The target is a bacterial tail terminator.

Target sequence: MTDLHDREAPDSEDFVVHWLAPLLRSATERETDDVLPFAVVQQISGDDDVDTGTAEDAIQVDWFDRARDGMEAAQRSKLTAREGHRRMLLLAHDLPAIEVSDGTTVGADYLTTTMKPTRMPYADEKIVRYVSRYRLGTSFVAAP

Starting binder: SRPEAIAPVFPPLRADLKEMLEAKRAGEPFEGEDEIKDYISALRGLSPVAGERAVQLYERVKRA

Predicted structure:
Amino acid sequence: MTDLHDREAPDSEDFVVHWLAPLLRSATERETDDVLPFAVVQQISGDDDVDTGTAEDAIQVDWFDRARDGMEAAQRSKLTAREGHRRMLLLAHDLPAIEVSDGTTVGADYLTTTMKPTRMPYADEKIVRYVSRYRLGTSFVAAP
Amino acid sequence: SRPEAIAPVFPPLRADLKEMLEAKRAGEPFEGEDEIKDYISALRGLSPVAGERAVQLYERVKRA
């Protein structure tokens, strides 16, 4: 069966949002009043190969937290980012297949870390941002 | 499962599959299928899931 005509790169952002959901709230953008902790998932670059029907996407995850549980914001956010990173490493280990919002099932072929959680500047001094980056390999899925 | 070992193998596998497809389109024999099978075997040894994904990709490219 010829699949490539009706196939497309999966929504890697939505896939990662679904993967992170058991750990913390996440989305592809954050509103100022969203409850912390929170993760923002963004695809920051990517390459599709229509010949093989595969994709490799650069994924950034921003981890946000604040002072809580007897910890200052920097300490609390570092722990949140480390927990989030551990869950991303579990993605690389398990290579899960997940049904995402558009009804397609996306599976990871591989994931590598290109930047471990690193503190980055943020405008609200009460919130501390950590950023990590990954390279995520997927295969095309049936177009919705 | 050793996820750090999977990531170096899957991209070269993808590159070889692309060469196989290009040879097919040109009507030329492809000489690298043993190498493709070696990558698939390596992935299977690292993770059954990765191996299954690699087999599925290989079969799809063969039929394209």

All structures and binding effects here are computational predictions, not measurements.

## Mutant 1: K18Q+V49A

Problem: Binder K18, in helix 1, forms salt bridges with target D49 and D51, while V49, in helix 3, rests against target L95. What does K18Q+V49A do to binding?

Solution: Predicted binding is reduced, so the starting binder remains the parent sequence. The mutant cannot be placed reliably on the target. Losing the charge, shrinking the hydrophobic side chain, or both could be responsible.

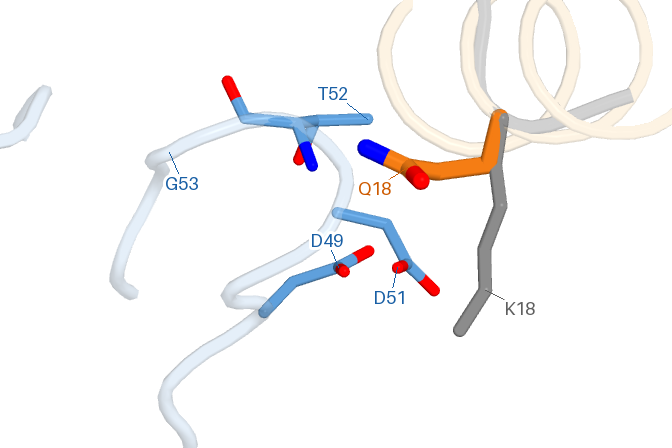
K18Q overlaid on the parent pose, with the old side chain gray, the new one orange, and target D49, D51, T52 and G53 blue. Dashes in these pictures mark polar contacts in a single prediction; the text goes by what most predictions agree on, which may be fewer bonds.

## Mutant 2: R25N

Problem: Binder R25, in helix 1, pairs with target D51. Does R25N hold the target more tightly?

Solution: Seemingly not; its modelled grip loosens. No dependable bound arrangement emerges, but short, neutral asparagine probably cannot replace the salt bridge.

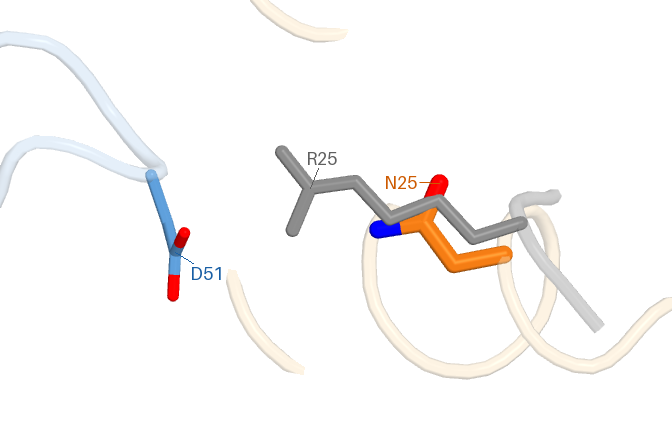
R25N beside target D51.

## Mutant 3: F10R+R14Q

Problem: In binder helix 1, F10 lies against target D109 and Y110. Binder R14 touches target T54, pairs with D109, and hydrogen bonds to Y110 and the backbone of A55 and T138. Does F10R+R14Q outperform the parent sequence?

Solution: No, it is predicted to underperform, and its placement is uncertain. Lost aromatic packing and a disrupted polar network are both plausible causes, which this mutant cannot separate.

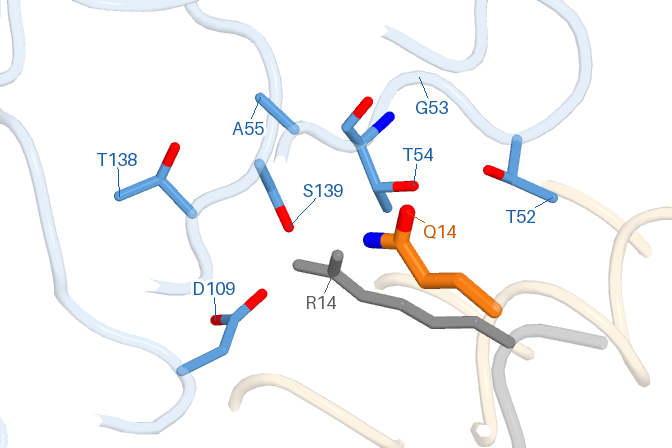
R14Q overlaid on the parent pose, near target T54, A55, D109 and T138.

## Mutant 4: L21R

Problem: Binder L21, in helix 1, sits against target D51. How does L21R affect binding?

Solution: Predicted binding is greatly enhanced, and L21R joins the parent sequence. Arginine keeps the contact with D51 and adds a hydrogen bond to its backbone. A positive side chain likely suits this acidic loop better than leucine, even though some contacts earlier in the helix disappear, including binder P11 with target Y110.

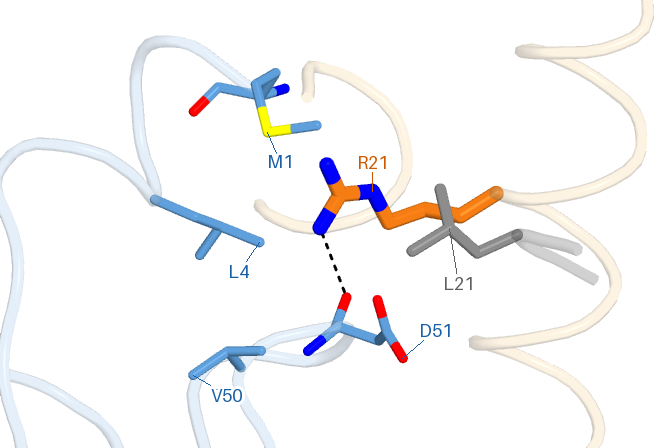
L21R with target M1, L4, V50 and D51.

## Mutant 5: P3N

Problem: Binder P3, early in helix 1, nestles against target A92 and H93. Does P3N tighten the hold?

Solution: Seemingly not; the computed grip loosens sharply, with no trustworthy pose. Proline's rigid ring may both shape the start of the helix and offer a nonpolar surface that asparagine lacks.

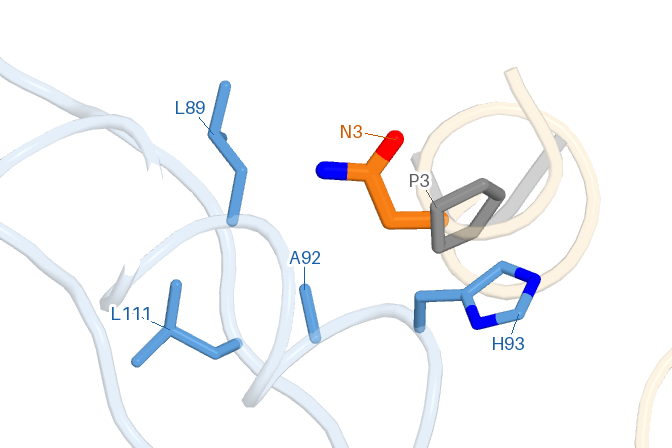
P3N with target L89, A92, H93 and L111.

## Mutant 6: L57T

Problem: Binder L57, in helix 3, leans on target T54. Does L57T bind better than the parent sequence?

Solution: No, it underperforms in the prediction. Threonine only grazes target T52, T54 and S139, while binder K18 loses target D51 and binder V49 loses target L95. The smaller, more polar side chain probably covers this patch poorly.

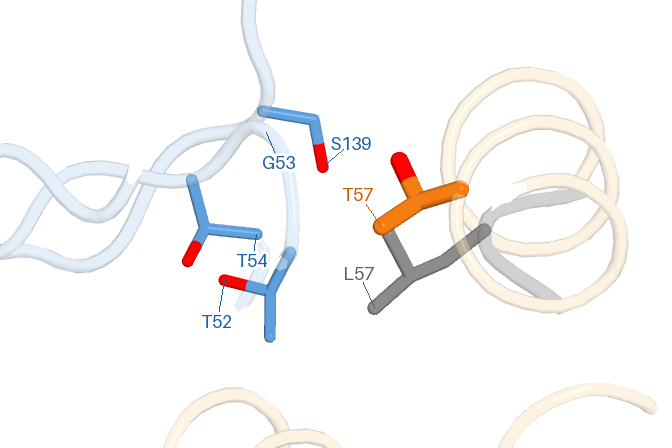
L57T with target T52, G53, T54 and S139.

## Mutant 7: S1Y+K18P

Problem: Binder S1, in the opening loop, just brushes target H93, and K18, in helix 1, forms a salt bridge with target D51. What is the binding consequence of S1Y+K18P?

Solution: Predicted binding is greatly reduced, and the pose is unresolved. Proline removes a charge and may kink the helix, although the tyrosine could also contribute.

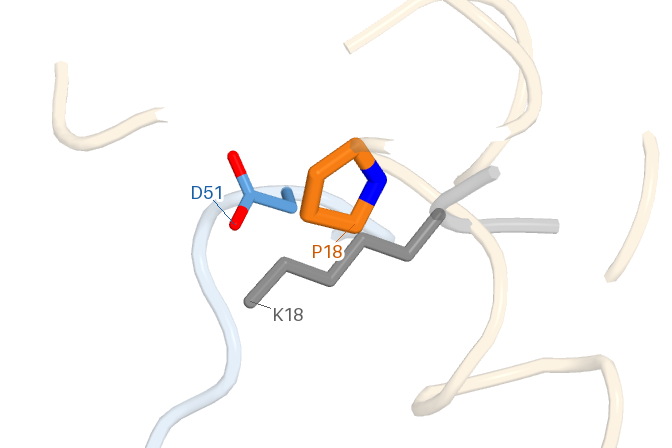
K18P overlaid on the parent pose, beside target D51.

## Mutant 8: P11I

Problem: Binder P11, within helix 1, has no lasting target contact in the parent sequence. Does P11I hold on more tightly?

Solution: Seemingly yes, by a large predicted margin, so P11I is carried forward. Isoleucine settles against target Y110, and binder R14 regains its links to target D109 and the backbone of A55 and T138. Replacing proline may steady the helix while supplying a side chain that reaches the aromatic ring.

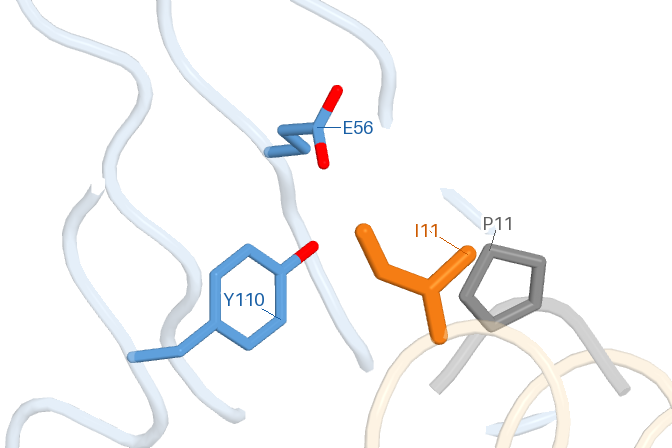
P11I with target E56 and Y110.

## Mutant 9: R60K

Problem: Binder R60, in helix 3, lies against target R7 despite their like charges. Does R60K outperform the parent sequence?

Solution: No, it is predicted to fall far short. Lysine only skims target D3, G53 and F140. Elsewhere, target D109 switches its salt bridge from binder R14 to R53, and binder K18 loses target D49. Since the charge is unchanged, arginine's reach or flat guanidinium group probably matters.

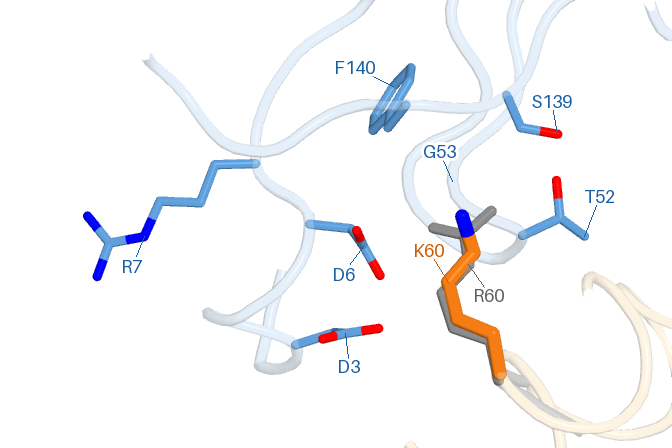
R60K with target D3, R7, G53 and F140.

## Mutant 10: L57Q

Problem: Binder L57 still rests on target T54 from helix 3. What does L57Q do to binding?

Solution: Computed binding is greatly reduced. Glutamine keeps the T54 contact and hydrogen bonds to target D109 and S139, but binder R21, R60 and V61 lose contacts with target D3, R7 and T52, respectively. Together with L57T, this suggests a preference for nonpolar packing: new hydrogen bonds may not repay the cost of taking a polar group out of water.

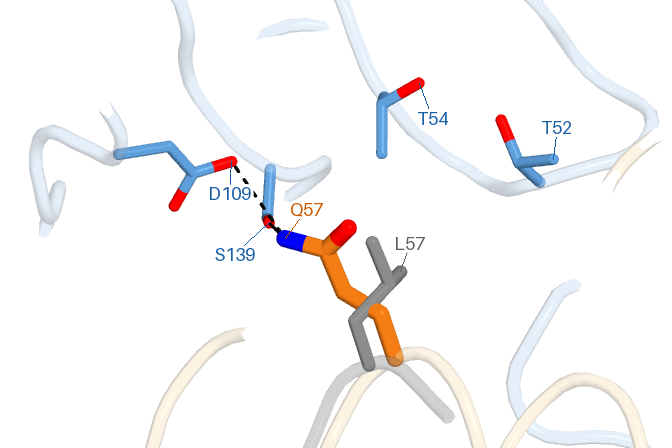
L57Q with target T52, T54, D109 and S139.

## Mutant 11: I11R+V61L

Problem: Binder I11, in helix 1, touches target Y110, and V61, in helix 3, touches target T52. Does I11R+V61L grip more tightly?

Solution: Seemingly yes; predicted binding improves, and both mutations enter the parent sequence. R11 stays against Y110 and adds a salt bridge to target E56, despite target R135 nearby. L61 keeps the T52 contact, binder I6 now reaches Y110, and binder R21 stops resting on target D51. The gain could come from the new charge pair, leucine's extra bulk, or both.

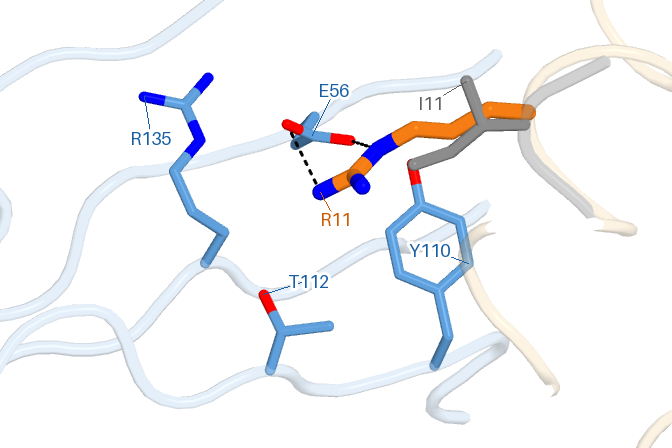
I11R with target E56, Y110, T112 and R135.

## Mutant 12: R53K

Problem: Binder R53, in helix 3, lies over target G107 and hydrogen bonds to the backbone of L95 and A108. Does R53K outdo the parent sequence?

Solution: No, its expected binding is far weaker. Lysine makes only glancing contact with target G107, A108 and D109, and binder R60 slips off target R7. Arginine's branched tip can probably span backbone carbonyls that lysine's amine cannot.

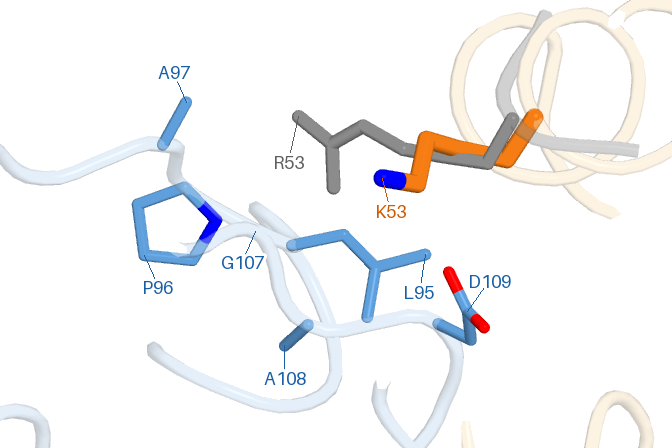
R53K with target L95, G107, A108 and D109.

## Mutant 13: L17Y

Problem: Binder L17, in helix 1, scarcely reaches target T52. How does L17Y change binding?

Solution: Predicted binding is reduced. Tyrosine meets T52 just as faintly, so the contacts do not explain the drop.

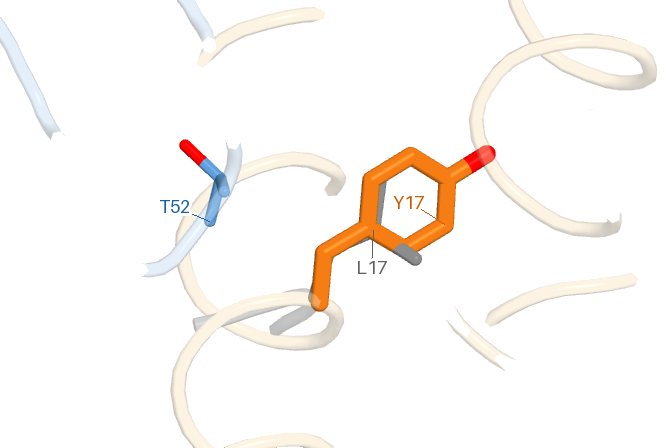
L17Y beside target T52.

## Mutant 14: R25K+L61Q

Problem: Binder R25, in helix 1, pairs with target D51, while L61, in helix 3, sits against target T52. Does R25K+L61Q hold the target more firmly?

Solution: Seemingly not; the modelled grip loosens. K25 preserves the salt bridge, Q61 trades packing for hydrogen bonds to the backbone of D51 and T52, and binder R60 no longer rests on target R7. Lost nonpolar contact or lysine's shorter reach could be the cause.

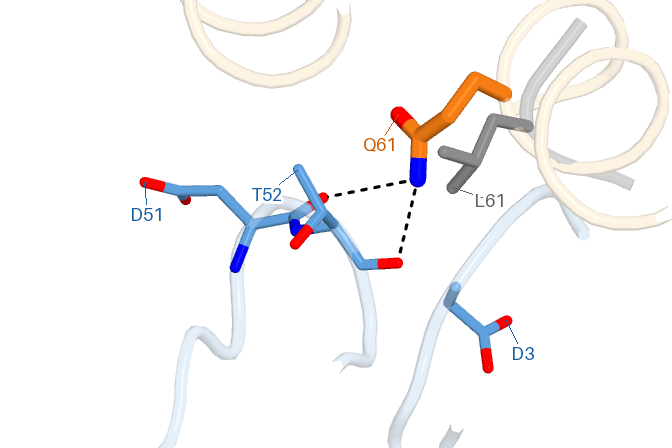
L61Q with target D3, D51 and T52.

## Mutant 15: L17Y+R25K

Problem: In binder helix 1, L17 grazes target T52 and R25 pairs with target D51. Does L17Y+R25K outperform the parent sequence?

Solution: No, it underperforms by a wide predicted margin. Y17 still only brushes T52, while K25 pairs with target D3 as well as D51. However, binder R11 comes off target Y110, and binder R14 shifts from target A55 and D109 toward T52 and E56. The drop exceeds that of L17Y alone, suggesting that R25K adds a cost here, perhaps by repositioning the helix.

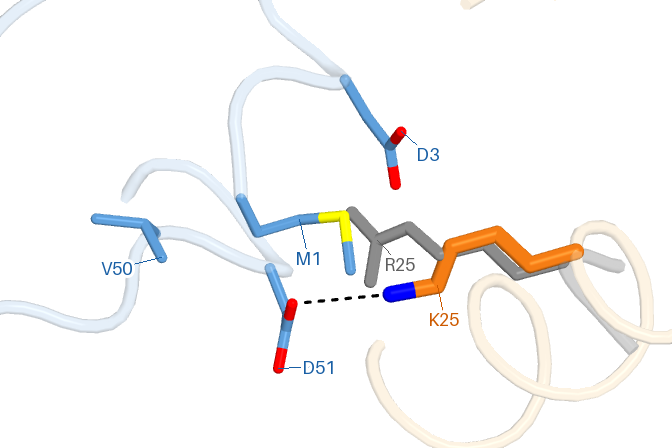
R25K with target M1, D3, V50 and D51.

## Mutant 16: R14M

Problem: From helix 1, binder R14 contacts target T54 and makes polar links to A55, D109, Y110 and T138. What is the binding consequence of R14M?

Solution: Predicted binding is greatly reduced. Methionine retains only the T54 contact, and binder R11 loses Y110. A long side chain appears insufficient without arginine's charge and hydrogen bond donors.

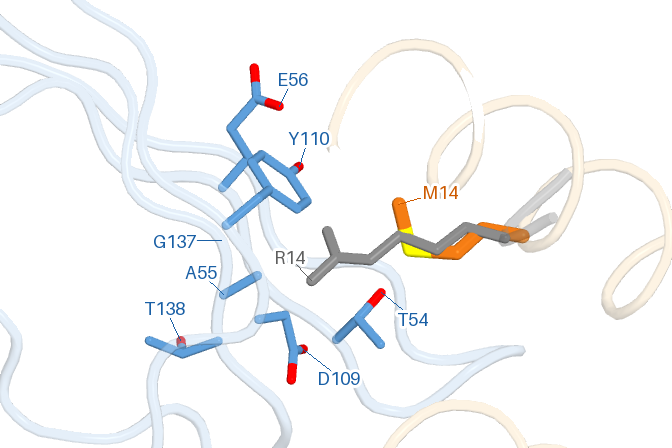
R14M with target T54, A55, D109, Y110 and T138.

## What the target wants

The best design carries P11R+L21R+V61L and is predicted to bind far better than the start, with a confidently modelled interface.

Final binder: SRPEAIAPVFRPLRADLKEMREAKRAGEPFEGEDEIKDYISALRGLSPVAGERAVQLYERLKRA

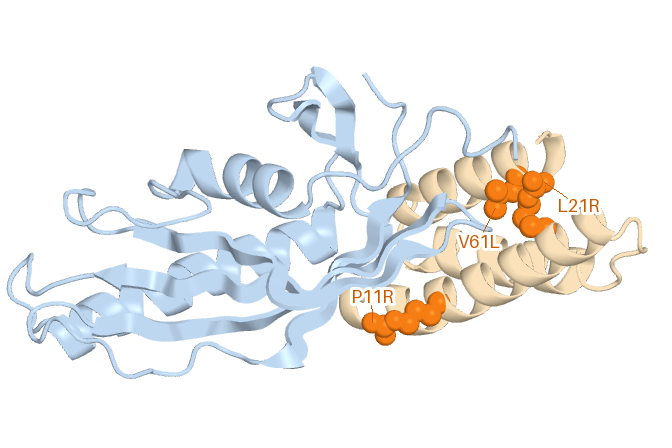
The final complex, with the target pale blue, the binder pale orange, and side chains that differ from the start as orange spheres.

The predictions favor positive charge along binder helix 1: R14 for the network around target D109, R11 beside target E56 and Y110, and K18 and R25 facing the acidic patch around target D51. Arginine is also favored over leucine at position 21, although it keeps no steady contact in the final complex. In helix 3, positions 53 and 60 strongly prefer arginine to lysine.

Nonpolar binder residues supply the rest of the modelled fit: P3 against target A92 and H93, I6 and F10 against Y110, V49 against L95, and L57 and L61 against T54 and T52.

The predictions argue for keeping proline at position 3 but avoiding it deeper in helix 1. They also disfavor tyrosine at 17, neutral replacements at 14 and 25, and polar side chains at 57, even when these add hydrogen bonds.